# Side-chain swaps in a nanobody against an acetolactate synthase subunit

The target is the acetolactate synthase small subunit from Eubacteriales, possibly just one domain of it.

Target sequence: MKKFTIDLFVNNRFGVLNRITGLYCKRAYNIESIQAGPTEIPGCTKIEIVSTGDDYMRTQVISQLEKLYDVRKVELLSEMDGE

Starting nanobody, numbered sequentially along the chain: EVQLVESGGGLVQTGDSLRLSCAASGSDISYYSLAWFRQAPGKQRELVARVNQFGSTLYADFAKVRFTISRDTAKQTVYLQMSSLRPEDTAVYYCAVRPGFGTYWGQGTQVTVSS

Predicted starting complex, target first:
Amino acid sequence: MKKFTIDLFVNNRFGVLNRITGLYCKRAYNIESIQAGPTEIPGCTKIEIVSTGDDYMRTQVISQLEKLYDVRKVELLSEMDGE
Amino acid sequence: EVQLVESGGGLVQTGDSLRLSCAASGSDISYYSLAWFRQAPGKQRELVARVNQFGSTLYADFAKVRFTISRDTAKQTVYLQMSSLRPEDTAVYYCAVRPGFGTYWGQGTQVTVSS
């Protein structure tokens, strides 16, 4: 189990955060922290989610997030500590 | 587009402190994650410390006690305060910002710690 960080870039529309957190809830993925705020791009919000999971869960959550409506980009931030 | 200029590197002795600075221009860094990376000769570049636009920090294990990342958005500058320096901290230190897609890197500043 390893802590990992995902940055999401999404359209700033009603319900997008609920769909993202709903995905985590439905799959029983843990959210250690979630933060959201504007980007330089009008109408685009950045959401940063810290989770704990194995390599399979990390791959699955990225794939599932990329398929969501209004999600423009999903980035995995690599970390050097804590394995 | 963001331009990054690191400064504050140099030759120091084991146990010394050193403060690195990274001046950013071309965009408002209040929207970005900001980081310091380092690369020693023959090694892969590795994260030292990161601060996101919300103020949350992340440190590599080797840095958790000895190094502090901070930023001053009014000055558009990110800092790395390093203390209790050791020879294994010898590396080129890079400032990085992540404005959504990709990463902008500075040219790096050399830190050399003699025993």

Every structure and effect described here comes from computer prediction, not measurement.

## Trial 1

Predicted binding after the binder swaps S27->D and Y31->P is greatly reduced. In CDR1, S27 hydrogen-bonds to target E40, and Y31 rests against target P38 and T39. The variant cannot be placed reliably. Aspartate may repel E40, and proline removes a broad ring while constraining the backbone, so either could be responsible.

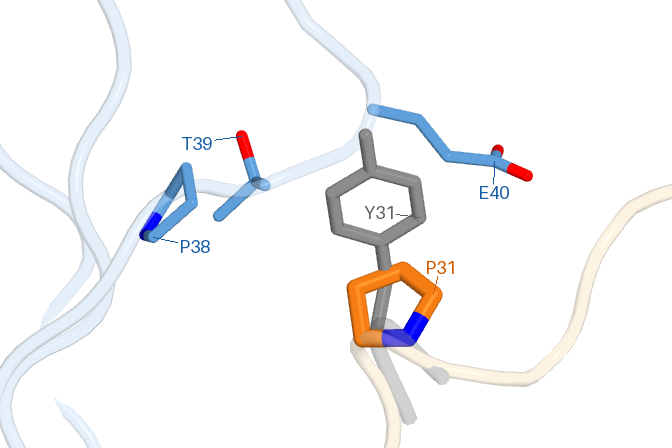
Y31->P overlaid on the earlier pose beside target P38, T39 and E40, with the old side chain gray, the new one orange and target residues blue. Each close-up shows one of several predicted models, with close polar atoms joined by dashes; the description keeps to bonds found in a majority of the models.

## Trial 2

The F54->H and G100->L variant is expected to be far less able to bind. The binder's F54, in CDR2, lies across target strand residues Q35, A36 and G37, while its G100, in CDR3, grazes target F9 and E75. No dependable pose emerges. Histidine may be too polar for that strand, or leucine too bulky for glycine's place.

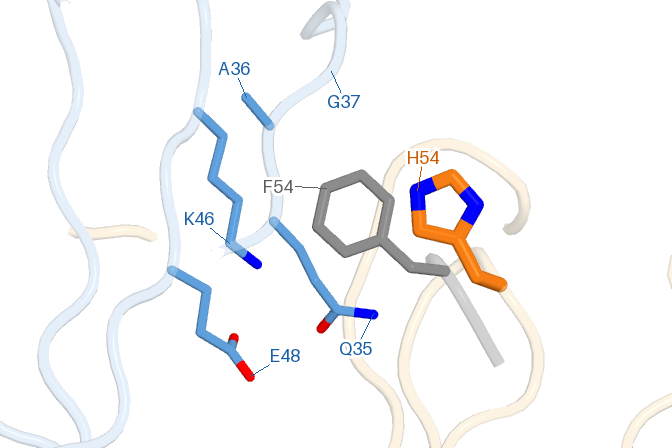
F54->H overlaid on the earlier pose near target Q35, A36, G37, K46 and E48.

## Trial 3

Together, Y31->I and N52->G are predicted to reduce affinity. Isoleucine replaces the ring against target P38 and T39, and glycine deletes the CDR2 amide that hydrogen-bonds to target Q35 and E48. Both losses plausibly matter, but the new arrangement is uncertain. The starting design remains the current lead.

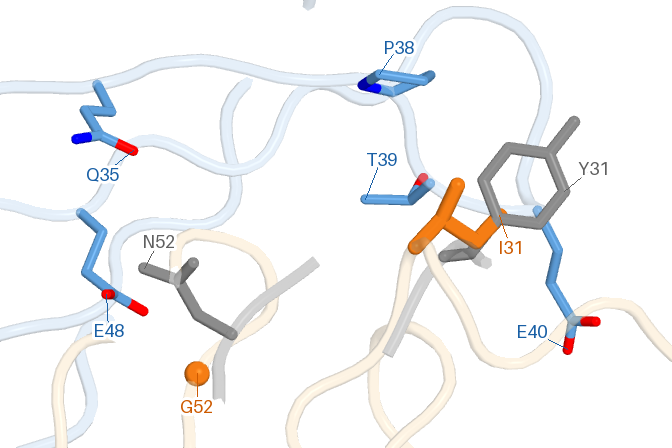
Y31->I and N52->G with target Q35, P38, T39, E40 and E48.

## Trial 4

Modelled binding improves after L58->K and R98->Y. Neither original residue has a steady contact with the target. Now K58, in CDR2, forms salt bridges with target D81 and E83, while Y98, in CDR3, lies against target L77 and M80 and hydrogen-bonds to D81. Both seem suited to this tail, which mixes acidic and hydrophobic residues.

The pose shifts too. Binder framework residues F37 and L47 meet target D81, and the binder's D28 backbone bonds to target E40, while binder R50 gives up its salt bridges to target D7 and E48. Both swaps carry forward into the current lead.

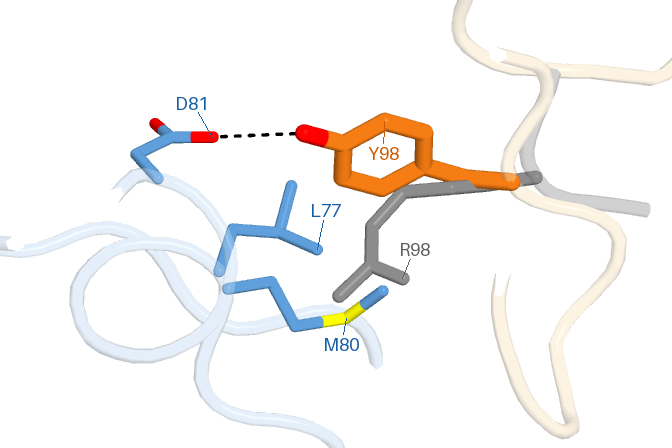
R98->Y with target L77, M80 and D81.

## Trial 5

With F54->Y and Y98->G, the binder is expected to be much less able to hold the target. Glycine strips away the ring that meets target L77, M80 and D81, and tyrosine adds a hydroxyl to the ring over target Q35 to G37. Without a trustworthy pose, the two effects cannot be separated.

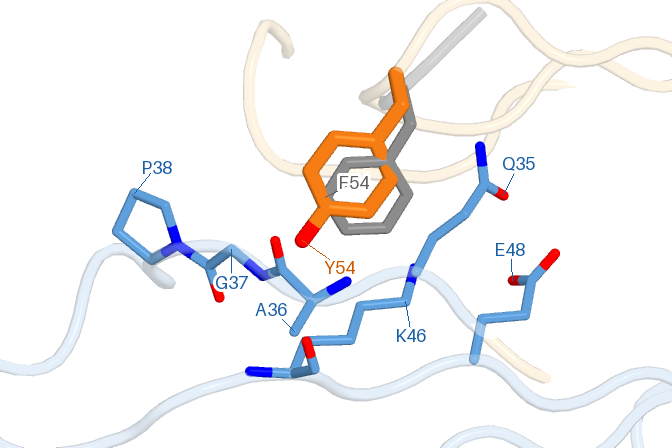
F54->Y overlaid on the earlier pose near target Q35 to P38, K46 and E48.

## Trial 6

The pair F54->Y and S56->K is predicted to be strongly affinity-reducing. Lysine replaces a short CDR2 serine that hydrogen-bonds to target Q35, and again the binder finds no convincing placement. Tyrosine at binder position 54 is shared with the previous trial, which makes its hydroxyl suspect, although each partner swap could be harmful by itself.

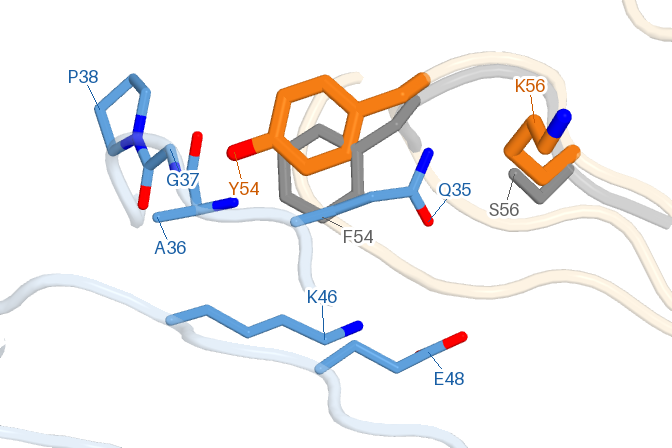
F54->Y and S56->K overlaid on the earlier pose near target Q35 to P38, K46 and E48.

## Trial 7

Computed binding drops sharply after Y32->W and S56->N. The binder's Y32, in CDR1, both leans on target E40 and hydrogen-bonds to it. Tryptophan lacks that hydroxyl, and asparagine changes the reach of the group facing target Q35. Disturbing these bonds is a possible cause, though the variant's pose is unresolved.

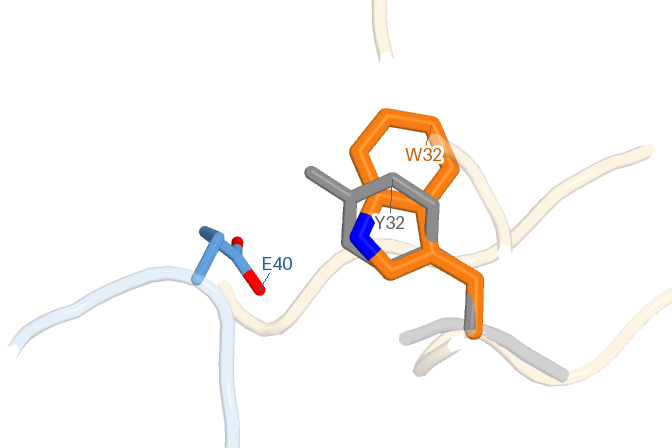
Y32->W beside target E40.

## Trial 8

The F54->W and S56->T variant is expected to be far better able to bind. W54 keeps contact with target Q35 and A36 and trades G37 for K46. T56 only brushes target Q35, losing serine's hydrogen bond, while binder Y98 gains a bond to the backbone of target M80. The larger ring is the likelier benefit, since it offers the strand more flat surface, but it is not tested alone. This becomes the current lead.

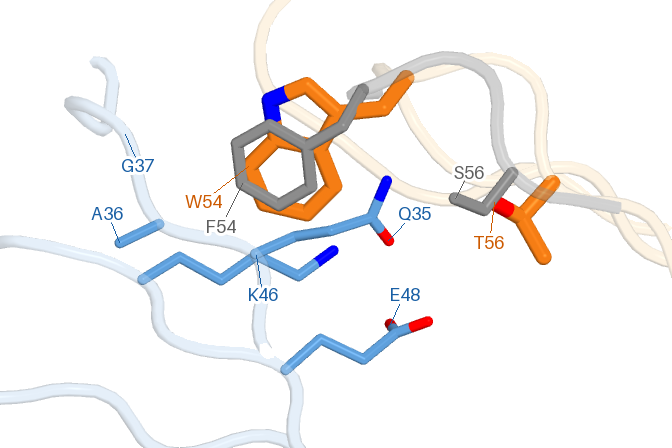
F54->W and S56->T with target Q35, A36, G37, K46 and E48.

## Trial 9

Restoring the original residues with K58->L and Y98->R is predicted to cost a great deal of affinity. L58 touches target D81 but cannot keep lysine's salt bridge to E83. R98 pairs with target E75 and meets L77, yet loses tyrosine's bonds to M80 and D81. Binder F37 also leaves target D81. The new salt bridge apparently does not make up for these losses, supporting K58 and Y98 as a pair.

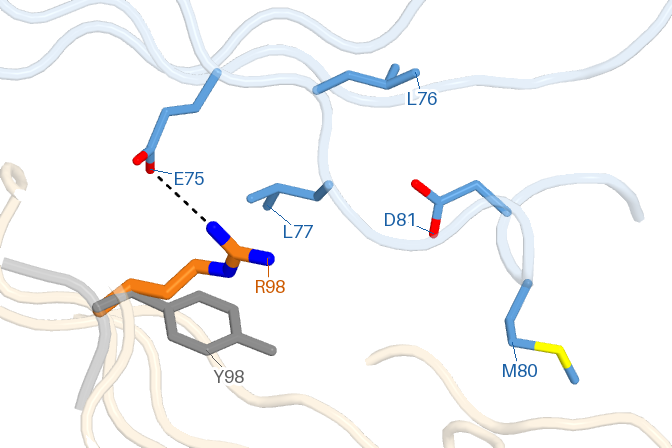
Y98->R with target E75, L76, L77, M80 and D81.

## Trial 10

Predicted binding is improved after T56->S and P99->T. Serine recovers the hydrogen bond to target Q35. In CDR3, T99 skims target F9, as proline does, and also E75, so it may act mainly by freeing the loop's backbone.

The pose moves: binder S33 gains a bond to target E48, binder F37 meets target E79, and binder Q44 meets target M80. Meanwhile binder F37, L47 and R50 let go of target D81. Neither swap can take sole credit, and both enter the current lead.

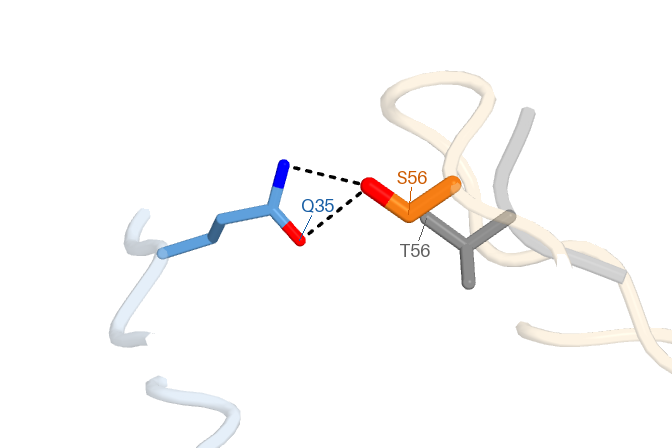
T56->S beside target Q35.

## Trial 11

The Y31->F and T103->L variant is expected to be far less able to bind. F31 covers target P38, T39 and E40 just as tyrosine does, while L103, in CDR3, loses threonine's faint contact with target E75 and S78. Elsewhere, hydrogen bonds vanish between binder D28 and target E40, binder S33 and target K46, and binder R45 and target D81. The damage therefore seems largely indirect.

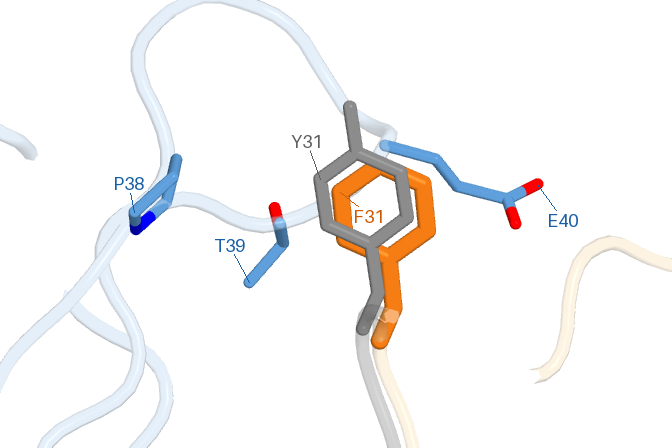
Y31->F with target P38, T39 and E40.

## Trial 12

In combination, S33->D and Q53->F are modelled as strongly affinity-reducing. The binder's S33, in CDR1, hydrogen-bonds to target K46 and E48. Aspartate forms a salt bridge with K46 but sits near the target's acidic D7 and E48. F53, in CDR2, spreads over target Q35, A36, K46 and E48, giving up glutamine's bond to K46. Despite new backbone hydrogen bonds nearby, repulsion and the lost side-chain bonds may dominate.

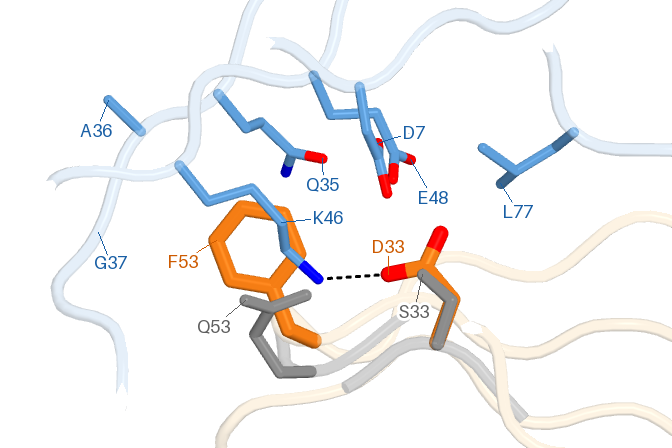
S33->D and Q53->F with target D7, Q35, A36, G37, K46, E48 and L77.

## Trial 13

Binding is predicted to fall steeply after S56->N and T103->Y. Locally, both look reasonable: N56 keeps the bond to target Q35, and Y103 reaches target M80 and bonds to D81. However, the pose shifts, returning binder F37, L47 and R50 to target D81 and undoing the gains at target E48, E79 and M80 from trial 10. That rearrangement may outweigh the new contacts.

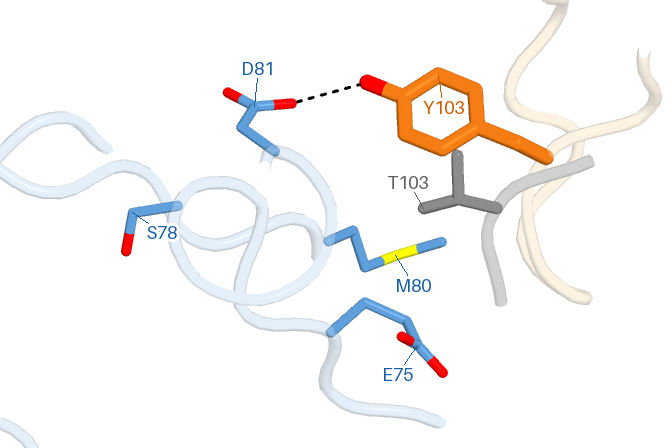
T103->Y with target E75, S78, M80 and D81.

## Trial 14

With S33->E and G100->Q, the design is expected to be much less able to bind. E33 loses serine's bonds to target K46 and E48 and, like aspartate, brings negative charge near target D7 and E48. Q100 meets target F9 and I41 but loses glycine's backbone bond to E75. Binder S56 also releases target Q35. Both acidic variants suggest that binder position 33 is better left neutral, though neither isolates the effect.

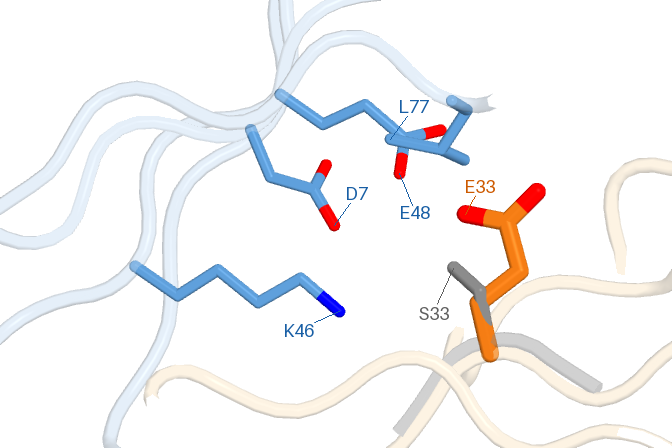
S33->E with target D7, K46, E48 and L77.

## Trial 15

The swaps R50->G and Y98->T are predicted to weaken affinity severely. In the current lead, R50 of CDR2 hydrogen-bonds to target T5, lies along L77 and forms a salt bridge with E79. Binder Y98 also covers target L77 and bonds to the backbone of S78. The variant has no reliable pose, perhaps because such short replacements leave L77 uncovered.

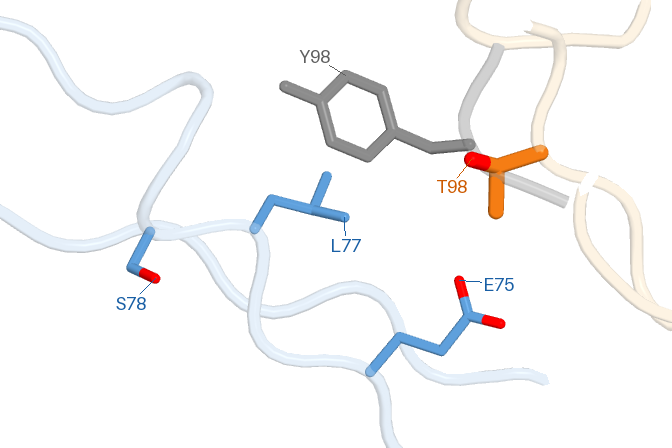
Y98->T with target E75, L77 and S78.

## Trial 16

Modelled binding is greatly reduced after S56->G and G102->N. Glycine cannot make serine's bond to target Q35, and N102, in CDR3, loses a glancing contact with target E75. The binder slides toward target D81, exchanging the same contacts as in trial 13. Different swaps thus give a similar shift, suggesting that the current lead's pose is easily disturbed.

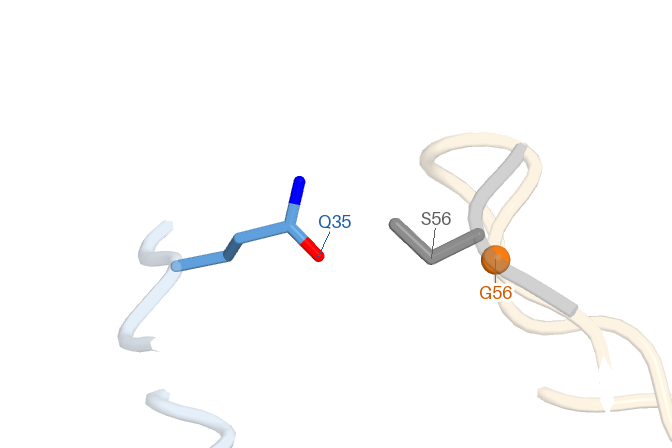
S56->G beside target Q35.

## Trial 17

The Y31->F and Q53->L variant is expected to be far less able to bind. F31 again preserves contact with target P38 to E40. L53 still touches target K46 but cannot hydrogen-bond to it, and binder S33 loses its bond to K46 as well. The lysine probably needs these polar partners. That S33 bond disappears in both F31 variants, so tyrosine's hydroxyl may help indirectly.

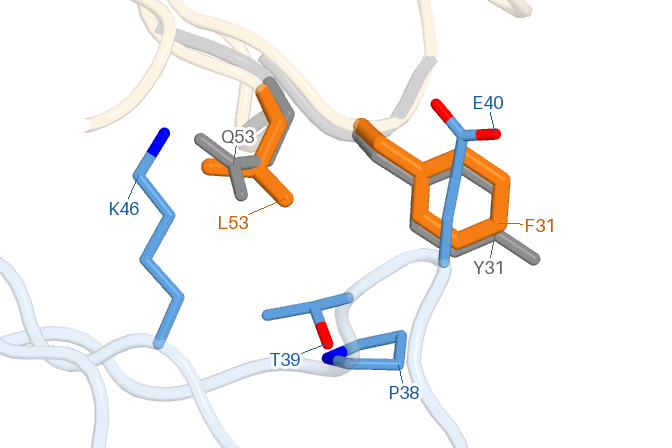
Y31->F and Q53->L with target P38, T39, E40 and K46.

## Trial 18

Together, R50->F and S56->Y are predicted to be strongly affinity-reducing. Phenylalanine cannot reproduce arginine's polar links to target T5 and E79, and tyrosine may be too large for serine's place beside target Q35. These remain guesses, because the complex cannot be modelled with confidence.

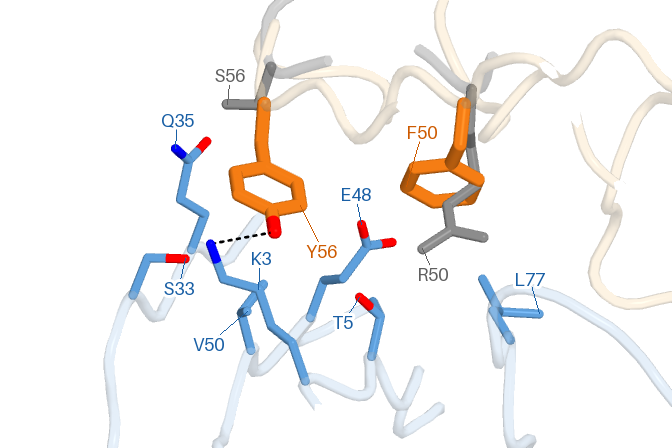
R50->F and S56->Y with target K3, T5, S33, Q35, E48, V50 and L77.

## What the predictions favor

The best design is the one from trial 10. It carries F54->W, L58->K, R98->Y and P99->T, with serine restored at position 56. Its modelled interface is confident, and it is predicted to bind far better than the start.

Final sequence: EVQLVESGGGLVQTGDSLRLSCAASGSDISYYSLAWFRQAPGKQRELVARVNQWGSTKYADFAKVRFTISRDTAKQTVYLQMSSLRPEDTAVYYCAVYTGFGTYWGQGTQVTVSS

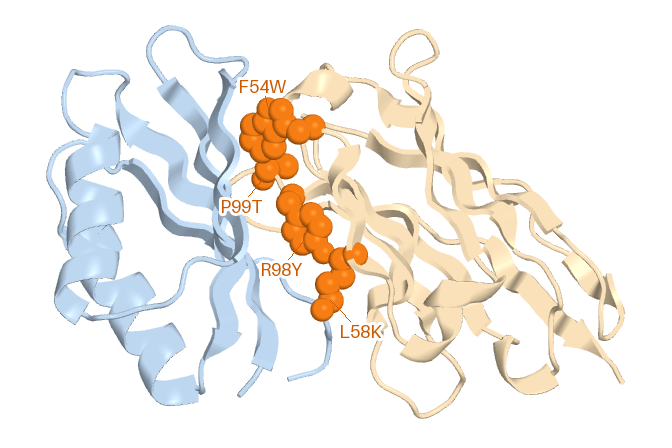
The whole final complex, with the target pale blue, the binder pale orange and side chains that differ from the start as orange spheres.

Since every trial changes two residues, preferences at single positions are inferences. Over the target's Q35 to G37 strand, the predictions favor a large aromatic, binder W54. At the target's P38 to E40 stretch, they favor binder tyrosines 31 and 32. Target Q35, K46 and E48 appear to want neutral hydrogen-bonding partners, supplied by binder S33, N52, Q53 and S56.

Toward the target's tail, binder Y98 and R50 cover target L77, and binder R50 and K58 offer positive charge to target E79. The nanobody framework contributes too, with backbone bonds from its L47 to target E79 and from its R45 to target D81. In CDR3, the favored design has T99 and keeps G100, whose backbone bonds to target E75.

The predictions argue against acids at binder position 33, hydrophobic replacements for binder Q53, and removing the charge of R50 or the ring of Y98. They also discourage bulkier residues at binder positions 100, 102 and 103, where even a new contact can come with losses elsewhere in the interface.